# Side-chain choices for a nanobody against a branched-chain amino acid aminotransferase

The surface this nanobody covers on the Bacillales branched-chain amino acid aminotransferase is mostly β-strand, with aromatic, small and polar residues side by side. Loops border it, and acidic groups are plentiful. The binder meets it mainly through CDR3, with further contacts from CDR2 and the framework. All structures here are computer models, and each effect on binding is predicted by evaluating them rather than measured.

Target sequence: MLKEKITHLIDTNEPLFSIEKAYAVNQGLMNENNEVGNKEWEFPVIERCLKETEEVIIEEQDSFMNQPISYFAKNADEFLYIESNAFETIGVDGIAFETDDVFQTSTVLFGLKVQKKWGPFLKGYFEENVGAKTFSAMFSDKDGLWDVNIPLDHLDGFQSEMPIKDAMDLAYQFIFKLLEAIEAAN

Starting nanobody: EVQLVESGGGLVQAGGSLRLFCAASGFTFELSSVAWLRQAPGKRREWVALIDLDDDTAYAKSVKDRFTISRDNAKNTVSLQMNSLKPEDTAIYFCAKKNQRKFSLKWSWGQGTQVTVSS

The predicted pose of the binder on its target:
């Protein structure tokens, strides 16, 4: 899965994120002398939504991604829903950010396209890398996806005042490493 | 409709014990994580204890070894045994149930039950 996705991007001369370049070199899919461009984020969808109703309050411009992630600590009745073409590589169709009302942690939510049989592996990975009782992963038979939430506060490099864009980088890197681990265990 | 009803609050002397109950309905109780939270006068609501669907528990540092959360799936109840109570444990105690949705997480709350610990 991940290897095929990255190979396709290289074959079509698409730019890569740093974590994707490192993966490609490590897997022998390209060498250090390859002049593949640096990928920049594109966010065709940035929606602020109400938690109560899940209704869109407003569709934000790219500049909203420069707000601190702690925006949602002060606006805990909202969540942010984001789409990006980059999400296809990591097998998600959308990523959301919010603050958990109970634990007061910055939380990322996403639907993960991984087969149901990987449930024990996913839960073990999250327990080891995020912490027991801090995450949720539930398979949706209707959508064929895992509904996952992870506290960003428990990831190395998280800062409560970091821009939302940096929180997105952190979430992307976490999911990418998870997919690497799944690939290695297959 | 999700409903959570707390009971068992009251007045107790410092050093005493009290047991709170949360009666739950309108969801698959045994497949849910349930938490107790409290809100002291003039303070923000804080979590106290959690029990997940596997009956694994977690506690806030301020109550660890004094409070015990447990569930009874046959009765659809979660309880909080509170021992060695201190005046700083005075608060309204709330039961909450986690509702995970695809792109948002929402907690359903009870109305709360008052616990007052006299010095």
């Amino acid at each position: 899965m991940l290897k095929e996705k990255i190979t396709h991007l290289i074959d079509t001369n698409e730019p890569l994120f740093s974590i994707e370049k490192a993966y490609a070199v490590n897997q022998g899919l390209m060498n250090e002398n390859n002049e593949v461009g640096n990928k920049e984020w594109e966010f065709p969808v940035i929606e602020r939504c109400l938690k109560e109703t899940e209704e869109v309050i407003i569709e934000e411009q790219d500049s909203f991604m420069n707000q601190p992630i702690s925006y949602f600590a002060k606006n805990a009745d909202e969540f942010l829903y984001i789409e990006s073409n980059a999400f296809e590589t990591i097998g998600v169709d959308g990523i959301a950010f919010e603050t958990d009302d109970v634990f007061q942690t910055s939380t990322v939510l996403f639907g993960l396209k991984v087969q149901k049989k990987w449930g024990p592996f996913l839960k073990g990975y999250f327990e080891e890398n995020v912490g027991a009782k801090t995450f949720s992963a539930m398979f949706s038979d209707k959508d064929g996806l895992w509904d996952v939430n992870i506290p960003l506060d428990h990831l190395d490099g998280f800062q409560s005042e970091m821009p939302i864009k940096d929180a997105m980088d952190l979430a992307y890197q976490f999911i990418f490493k998870l997919l690497e681990a799944i690939e290695a265990a297959n | 409709e999700v409903q959570l009803v707390e009971s068992g609050g009251g007045l107790v002397q410092a050093g005493g014990s009290l047991r709170l109950f949360c009666a739950a309905s309108g969801f698959t109780f045994e497949l849910s994580s349930v938490a107790w939270l409290r809100q002291a006068p003039g303070k923000r609501r804080e979590w106290v204890a959690l029990i997940d669907l596997d009956d694994d528990t977690a506690y806030a540092k301020s109550v660890k070894d004094r409070f015990t959360i447990s569930r009874d799936n046959a009765k659809n109840t979660v309880s909080l045994q509170m021992n060695s109570l201190k005046p700083e444990d005075t608060a309204i105690y709330f039961c909450a149930k986690k509702n995970q949705r695809k792109f948002s997480l929402k907690w359903s709350w009870g109305q709360g039950t008052q616990v007052t610990v006299s010095s």

Residues are numbered sequentially along each chain, not by an antibody scheme. Each variant is compared with the parent sequence, meaning the best design up to that point.

## CDR3 against the target's strands

The F103V change is computed to be unfavorable. In the parent sequence, the binder's Phe103 rests against Tyr81, Gly94 and Ala96 of the target. Glycine and alanine leave room for a ring to lie close to a strand, and a short, branched valine may cover that space poorly. The valine cannot be placed reliably, however, so its contacts are unknown.

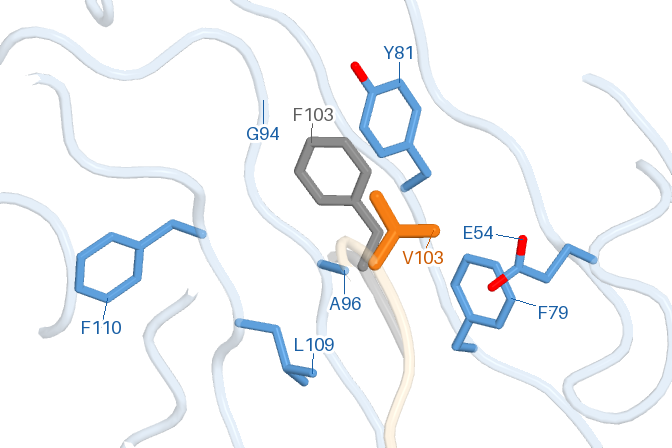
F103V, with the old side chain in gray, the new one in orange and target residues, including Tyr81, Gly94 and Ala96, in blue. The close-ups each come from a single predicted structure, whose polar contacts are dashed; a bond that most other predictions lack is treated as absent in the text.

With L105N, the prediction is essentially unchanged. The binder's Leu105 hydrogen-bonds through its backbone to target Glu98, and asparagine keeps that link while adding side-chain bonds to target Glu98 and Asn149. Meanwhile, binder Gln100 loses its own bond to Asn149, so gain and loss may cancel.

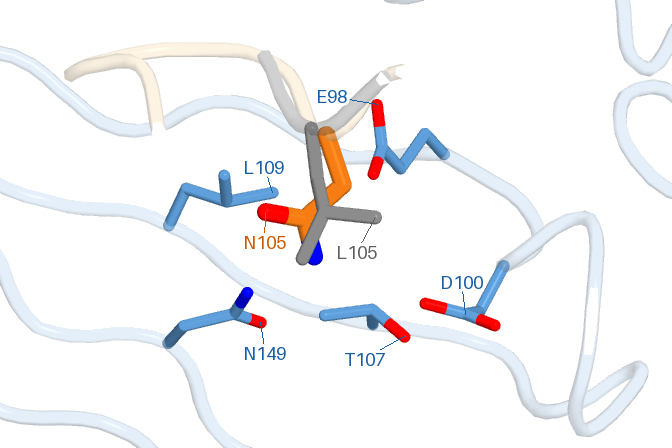
L105N beside target Glu98, Asp100 and Asn149.

L105S comes out ahead in the prediction and is carried forward. Serine retains the backbone bond to target Glu98 and adds one from its hydroxyl, which plausibly suits this acidic spot better than a hydrocarbon does. Elsewhere, binder Lys98 gains a salt bridge to target Asp100. Binder Gln100 now leans on target Ser136 but loses its hydrogen bonds to that residue and to the Asp147 backbone, and binder Trp109 loses contact with target Val102.

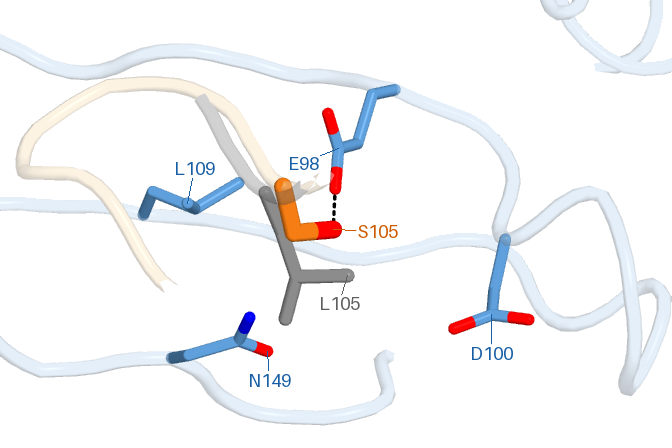
L105S with target Glu98, Asp100 and Leu109.

Against this new parent sequence, S105T is computed to be unfavorable. Threonine keeps the bonds to target Glu98 and also reaches Asn149, and binder Phe103 and Trp109 gain some packing. However, the salt bridge from binder Lys98 to target Asp100 disappears, along with binder Ser104's hydrogen bond to target Glu54 and binder Gln100's contact with target Ser136. The extra methyl group may shift the loop at its neighbors' expense.

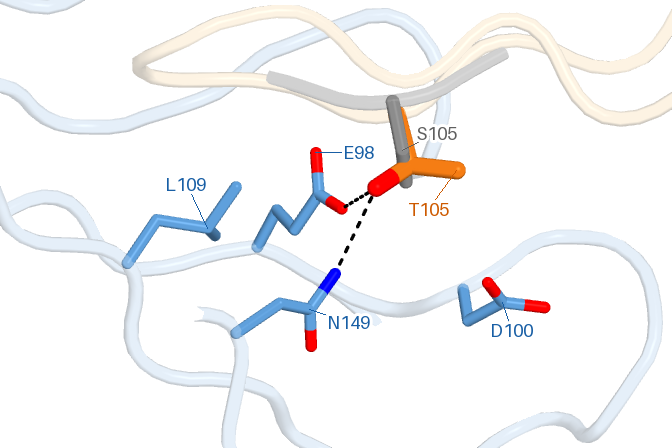
S105T near target Glu98, Asp100 and Asn149.

Q100F falls behind in the prediction. The binder's Gln100 lies against target Ser136 and Asn149 and hydrogen-bonds to the latter. Phenylalanine touches the same residues but cannot make that bond, so it probably covers polar groups without giving them a partner.

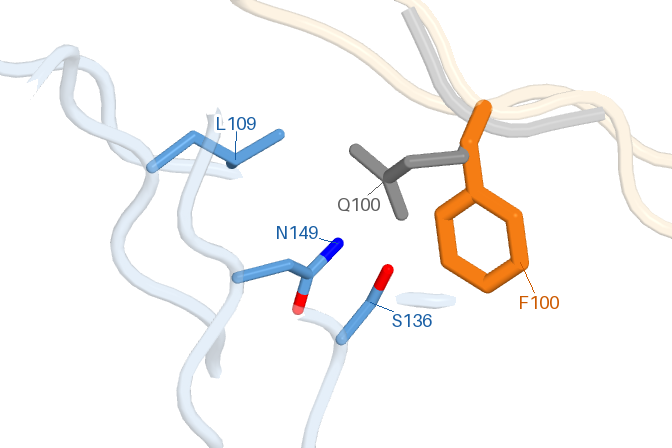
Q100F with target Leu109, Ser136 and Asn149.

The K102Y variant is computed to be strongly unfavorable. Binder Lys102 lies along target Asp147, in an acidic area that includes Asp93 and Asp143. Removing a flexible, positive side chain there is a plausible cost, although tyrosine's modelled position is too uncertain to show what replaces the contact.

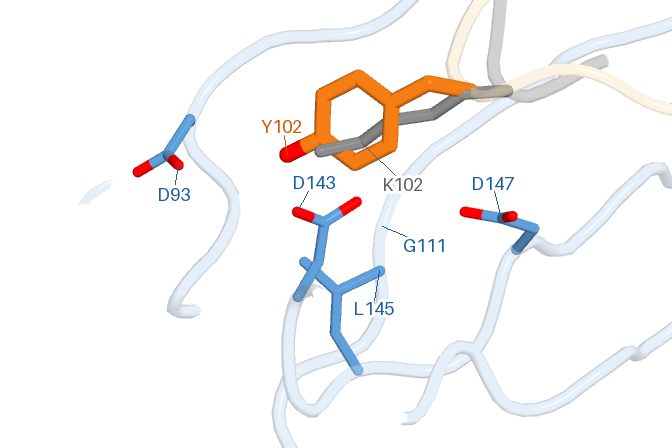
K102Y among target Asp93, Asp143, Leu145 and Asp147.

For Q100Y, the computed effect is unfavorable. Tyrosine sits against target Ser136 and Asn149 as glutamine does, but the hydrogen bond to Asn149 is lost. Its hydroxyl, at the far end of a rigid ring, seems badly placed to stand in for the amide.

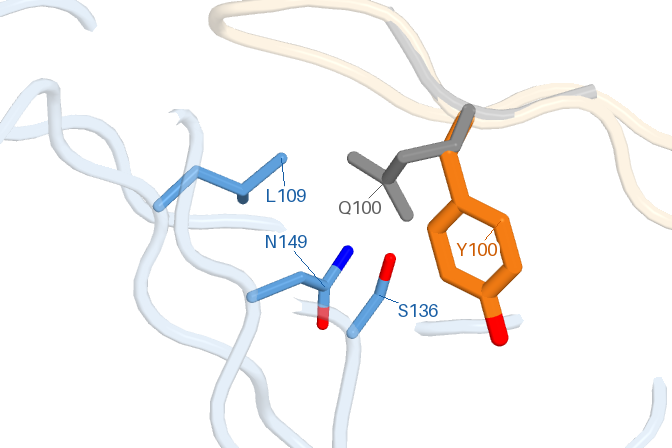
Q100Y beside target Leu109, Ser136 and Asn149.

Shortening the same side chain with Q100N leaves the design behind in the prediction. Asparagine keeps the amide but only grazes target Ser136 and Asn149, which suggests that reach matters as well as chemistry. Farther away, binder Leu50 gains contact with target Phe103, while binder Asp52 loses its salt bridge to target Lys133.

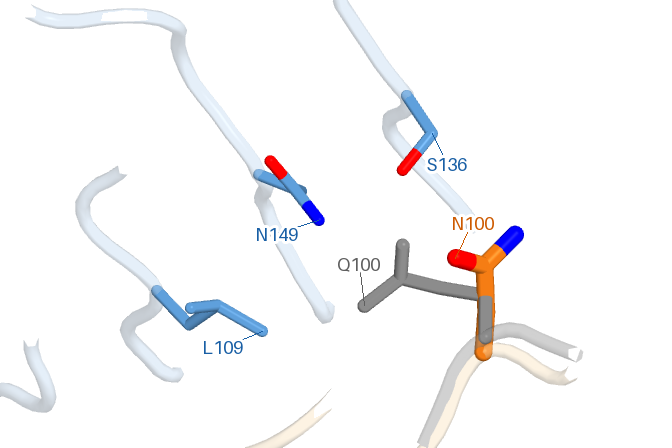
Q100N and the target's Leu109, Ser136 and Asn149.

## CDR2 and the target loop around Lys133

D52N is computed to be favorable, and it joins L105S in the parent sequence. Binder Asp52 forms a salt bridge with target Lys133, whereas asparagine hardly meets it. Binder Asp56 also loses its bridge to that lysine and ends up near the like-charged target Glu127. In CDR3, Gln100 loses packing against target Ser136, and Ser104 its bond to target Glu54.

In return, binder Leu50 settles against target Phe103 and binder Ala58 against target Lys133. This packing may compensate, but the contacts do not clearly explain the gain.

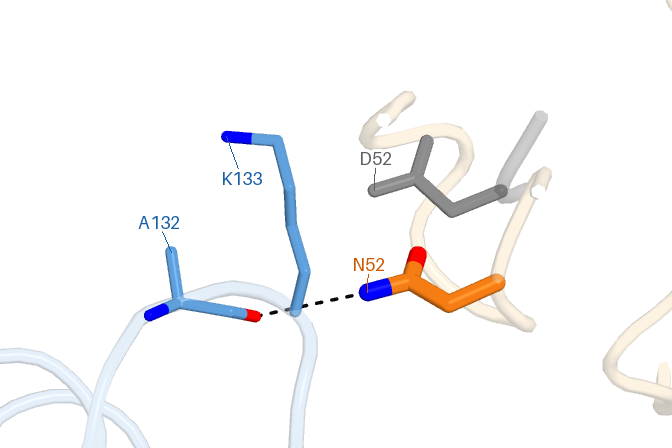
D52N next to target Ala132 and Lys133.

## The middle of CDR3 and its flanks

The S104D variant comes out behind in the prediction. Binder Ser104 rests on target Phe79, and aspartate keeps that contact while bringing a negative charge up against target Glu54. Repulsion probably outweighs the new contact of binder Trp47 with target Val102 and the new backbone bond from binder Ser105 to target Lys51.

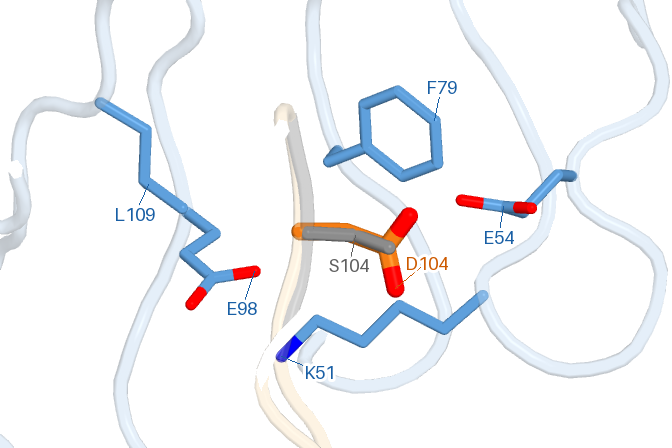
S104D with target Lys51, Glu54 and Phe79.

F103I is computed to be unfavorable by a wide margin. Where the binder's phenylalanine spans target Tyr81, Gly94 and Ala96, isoleucine touches Phe79 and Tyr81 and leaves the small residues uncovered. Binder Ser104 regains its bond to target Glu54, which apparently cannot make up for the ring.

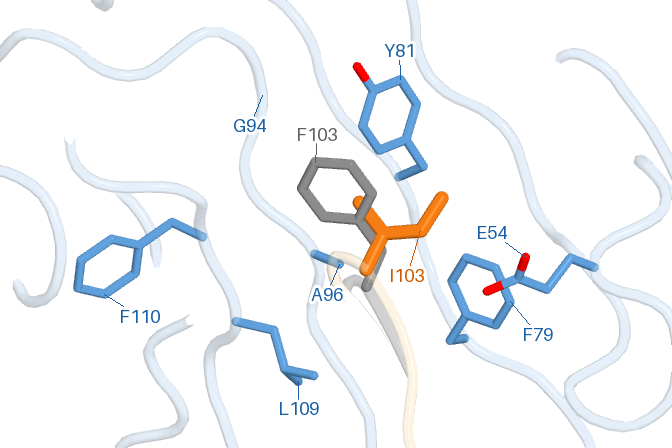
F103I among target Phe79, Tyr81, Gly94 and Ala96.

The prediction puts Q100W far behind. In the current parent sequence, binder Gln100 hydrogen-bonds to target Ser136 and Asn149. Tryptophan gives up those bonds and lies against target Ser136 and Met138 instead. Bulk seems a poor trade for polar pairing, even though binder Asp56 is no longer close to target Glu127.

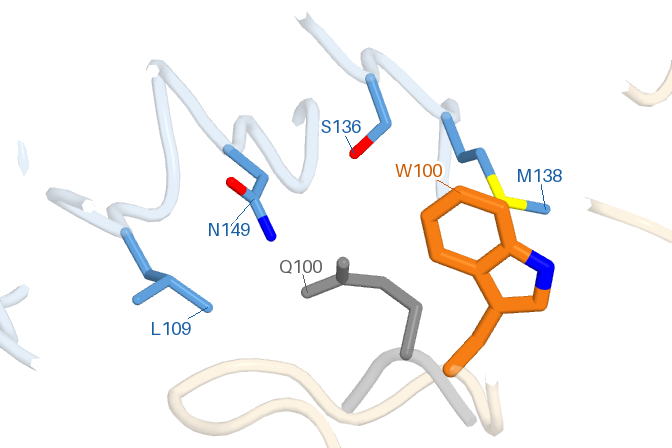
Q100W with target Ser136, Met138 and Asn149.

Q100R has a strongly unfavorable computed effect. Arginine keeps a hydrogen bond to target Ser136, lies along Asp147 and bonds to the backbone of Asp147 and Val148, but it loses Asn149. Every replacement tried for binder Gln100 lacks the bond to target Asn149, suggesting that this particular pairing matters more than hydrogen bonding in general.

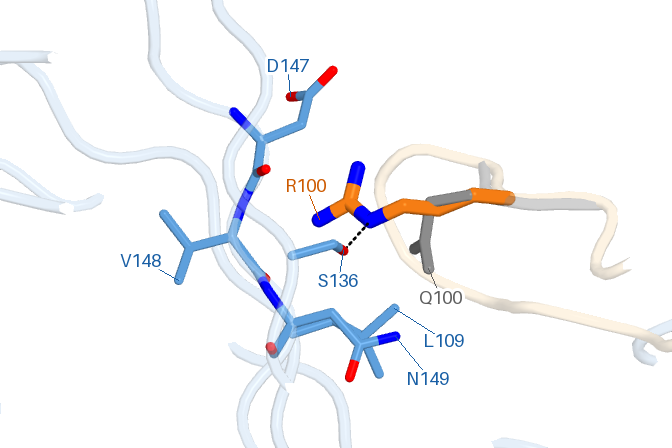
Q100R near target Ser136, Asp147, Val148 and Asn149.

With F103L, the design comes out far behind in the prediction. Leucine preserves contact with target Tyr81 and Ala96 but loses Gly94, while binder Ser104 again picks up target Glu54. Together with the valine and isoleucine results, this implies that hydrophobicity is not enough and that the patch prefers a flat ring. The contacts do not explain why valine costs less.

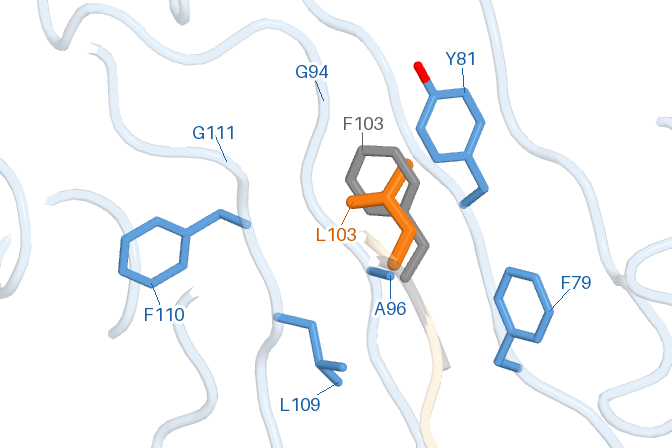
F103L beside target Tyr81, Gly94 and Ala96.

The K106T change is computed to be favorable and enters the parent sequence. Binder Lys106 lies against target Glu52 and forms a salt bridge with it, whereas threonine rests on target Lys51. Target Asp100 also loses its salt bridge with binder Lys98 and its packing with binder Trp107. A short, neutral side chain may sit more easily beside the target's lysine, and exposed salt bridges often contribute little, but the contacts alone do not account for the improvement.

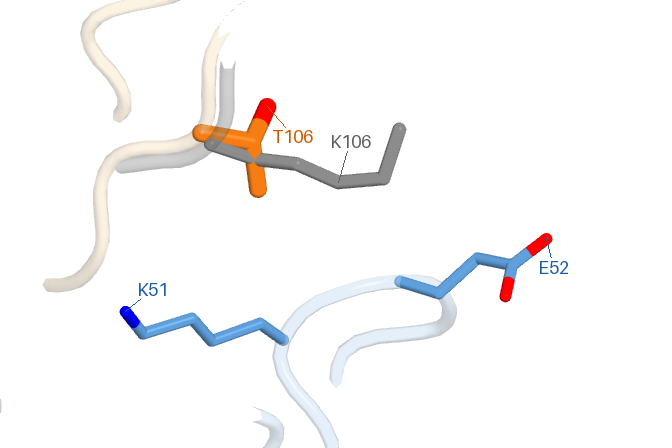
K106T with target Lys51 and Glu52.

F103Y comes out about level in the prediction, so phenylalanine stays. Either ring covers target Phe79, Tyr81, Gly94 and Ala96, and tyrosine adds a hydrogen bond to target Asp93. That bond may only repay the cost of taking the hydroxyl out of water.

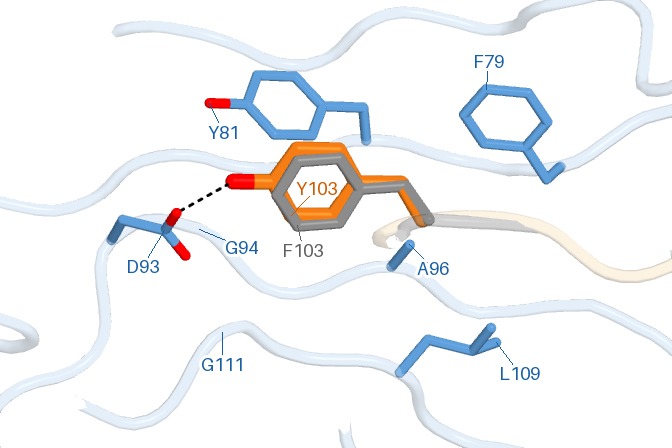
F103Y among target Phe79, Tyr81, Asp93, Gly94 and Ala96.

## The interface as a whole

The best design of the series carries D52N/L105S/K106T. It comes out far ahead of the starting nanobody in the prediction, and its interface is modelled with confidence.

Final sequence: EVQLVESGGGLVQAGGSLRLFCAASGFTFELSSVAWLRQAPGKRREWVALINLDDDTAYAKSVKDRFTISRDNAKNTVSLQMNSLKPEDTAIYFCAKKNQRKFSSTWSWGQGTQVTVSS

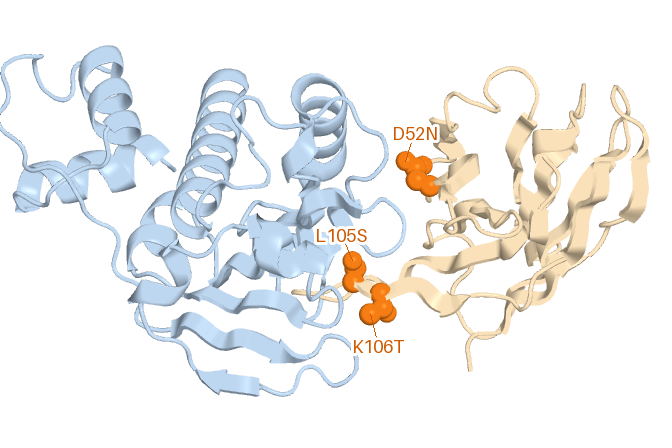
The whole final complex, with the target in pale blue, the binder in pale orange and the side chains that differ from the start as orange spheres.

The predictions favor a CDR3 that matches neighboring patches of different chemistry. Binder position 103 calls for a flat aromatic ring, phenylalanine or tyrosine, over target Phe79, Tyr81, Gly94 and Ala96. Position 100 does best with glutamine, whose amide reaches target Ser136 and Asn149. At 102, lysine is strongly preferred to tyrosine, and in the final model it forms salt bridges with target Asp93 and Asp143.

Around this core, the predictions favor small, neutral, polar side chains on the binder: serine at 104, serine at 105 facing target Glu98, threonine at 106 and asparagine at 52. The binder's Leu37, Trp47, Leu50, Trp107 and Trp109 form a hydrophobic cluster around target Val102 and Phe103, although no variant tests those positions.

The binder changes they disfavor are aliphatic residues at 103, aromatics, arginine or the shorter asparagine at 100, a negative charge at 104 beside target Glu54, and threonine in place of serine at 105. On this surface, an extra hydrogen bond or salt bridge does not by itself mean better predicted binding, so each is best weighed against what the rest of the interface gives up.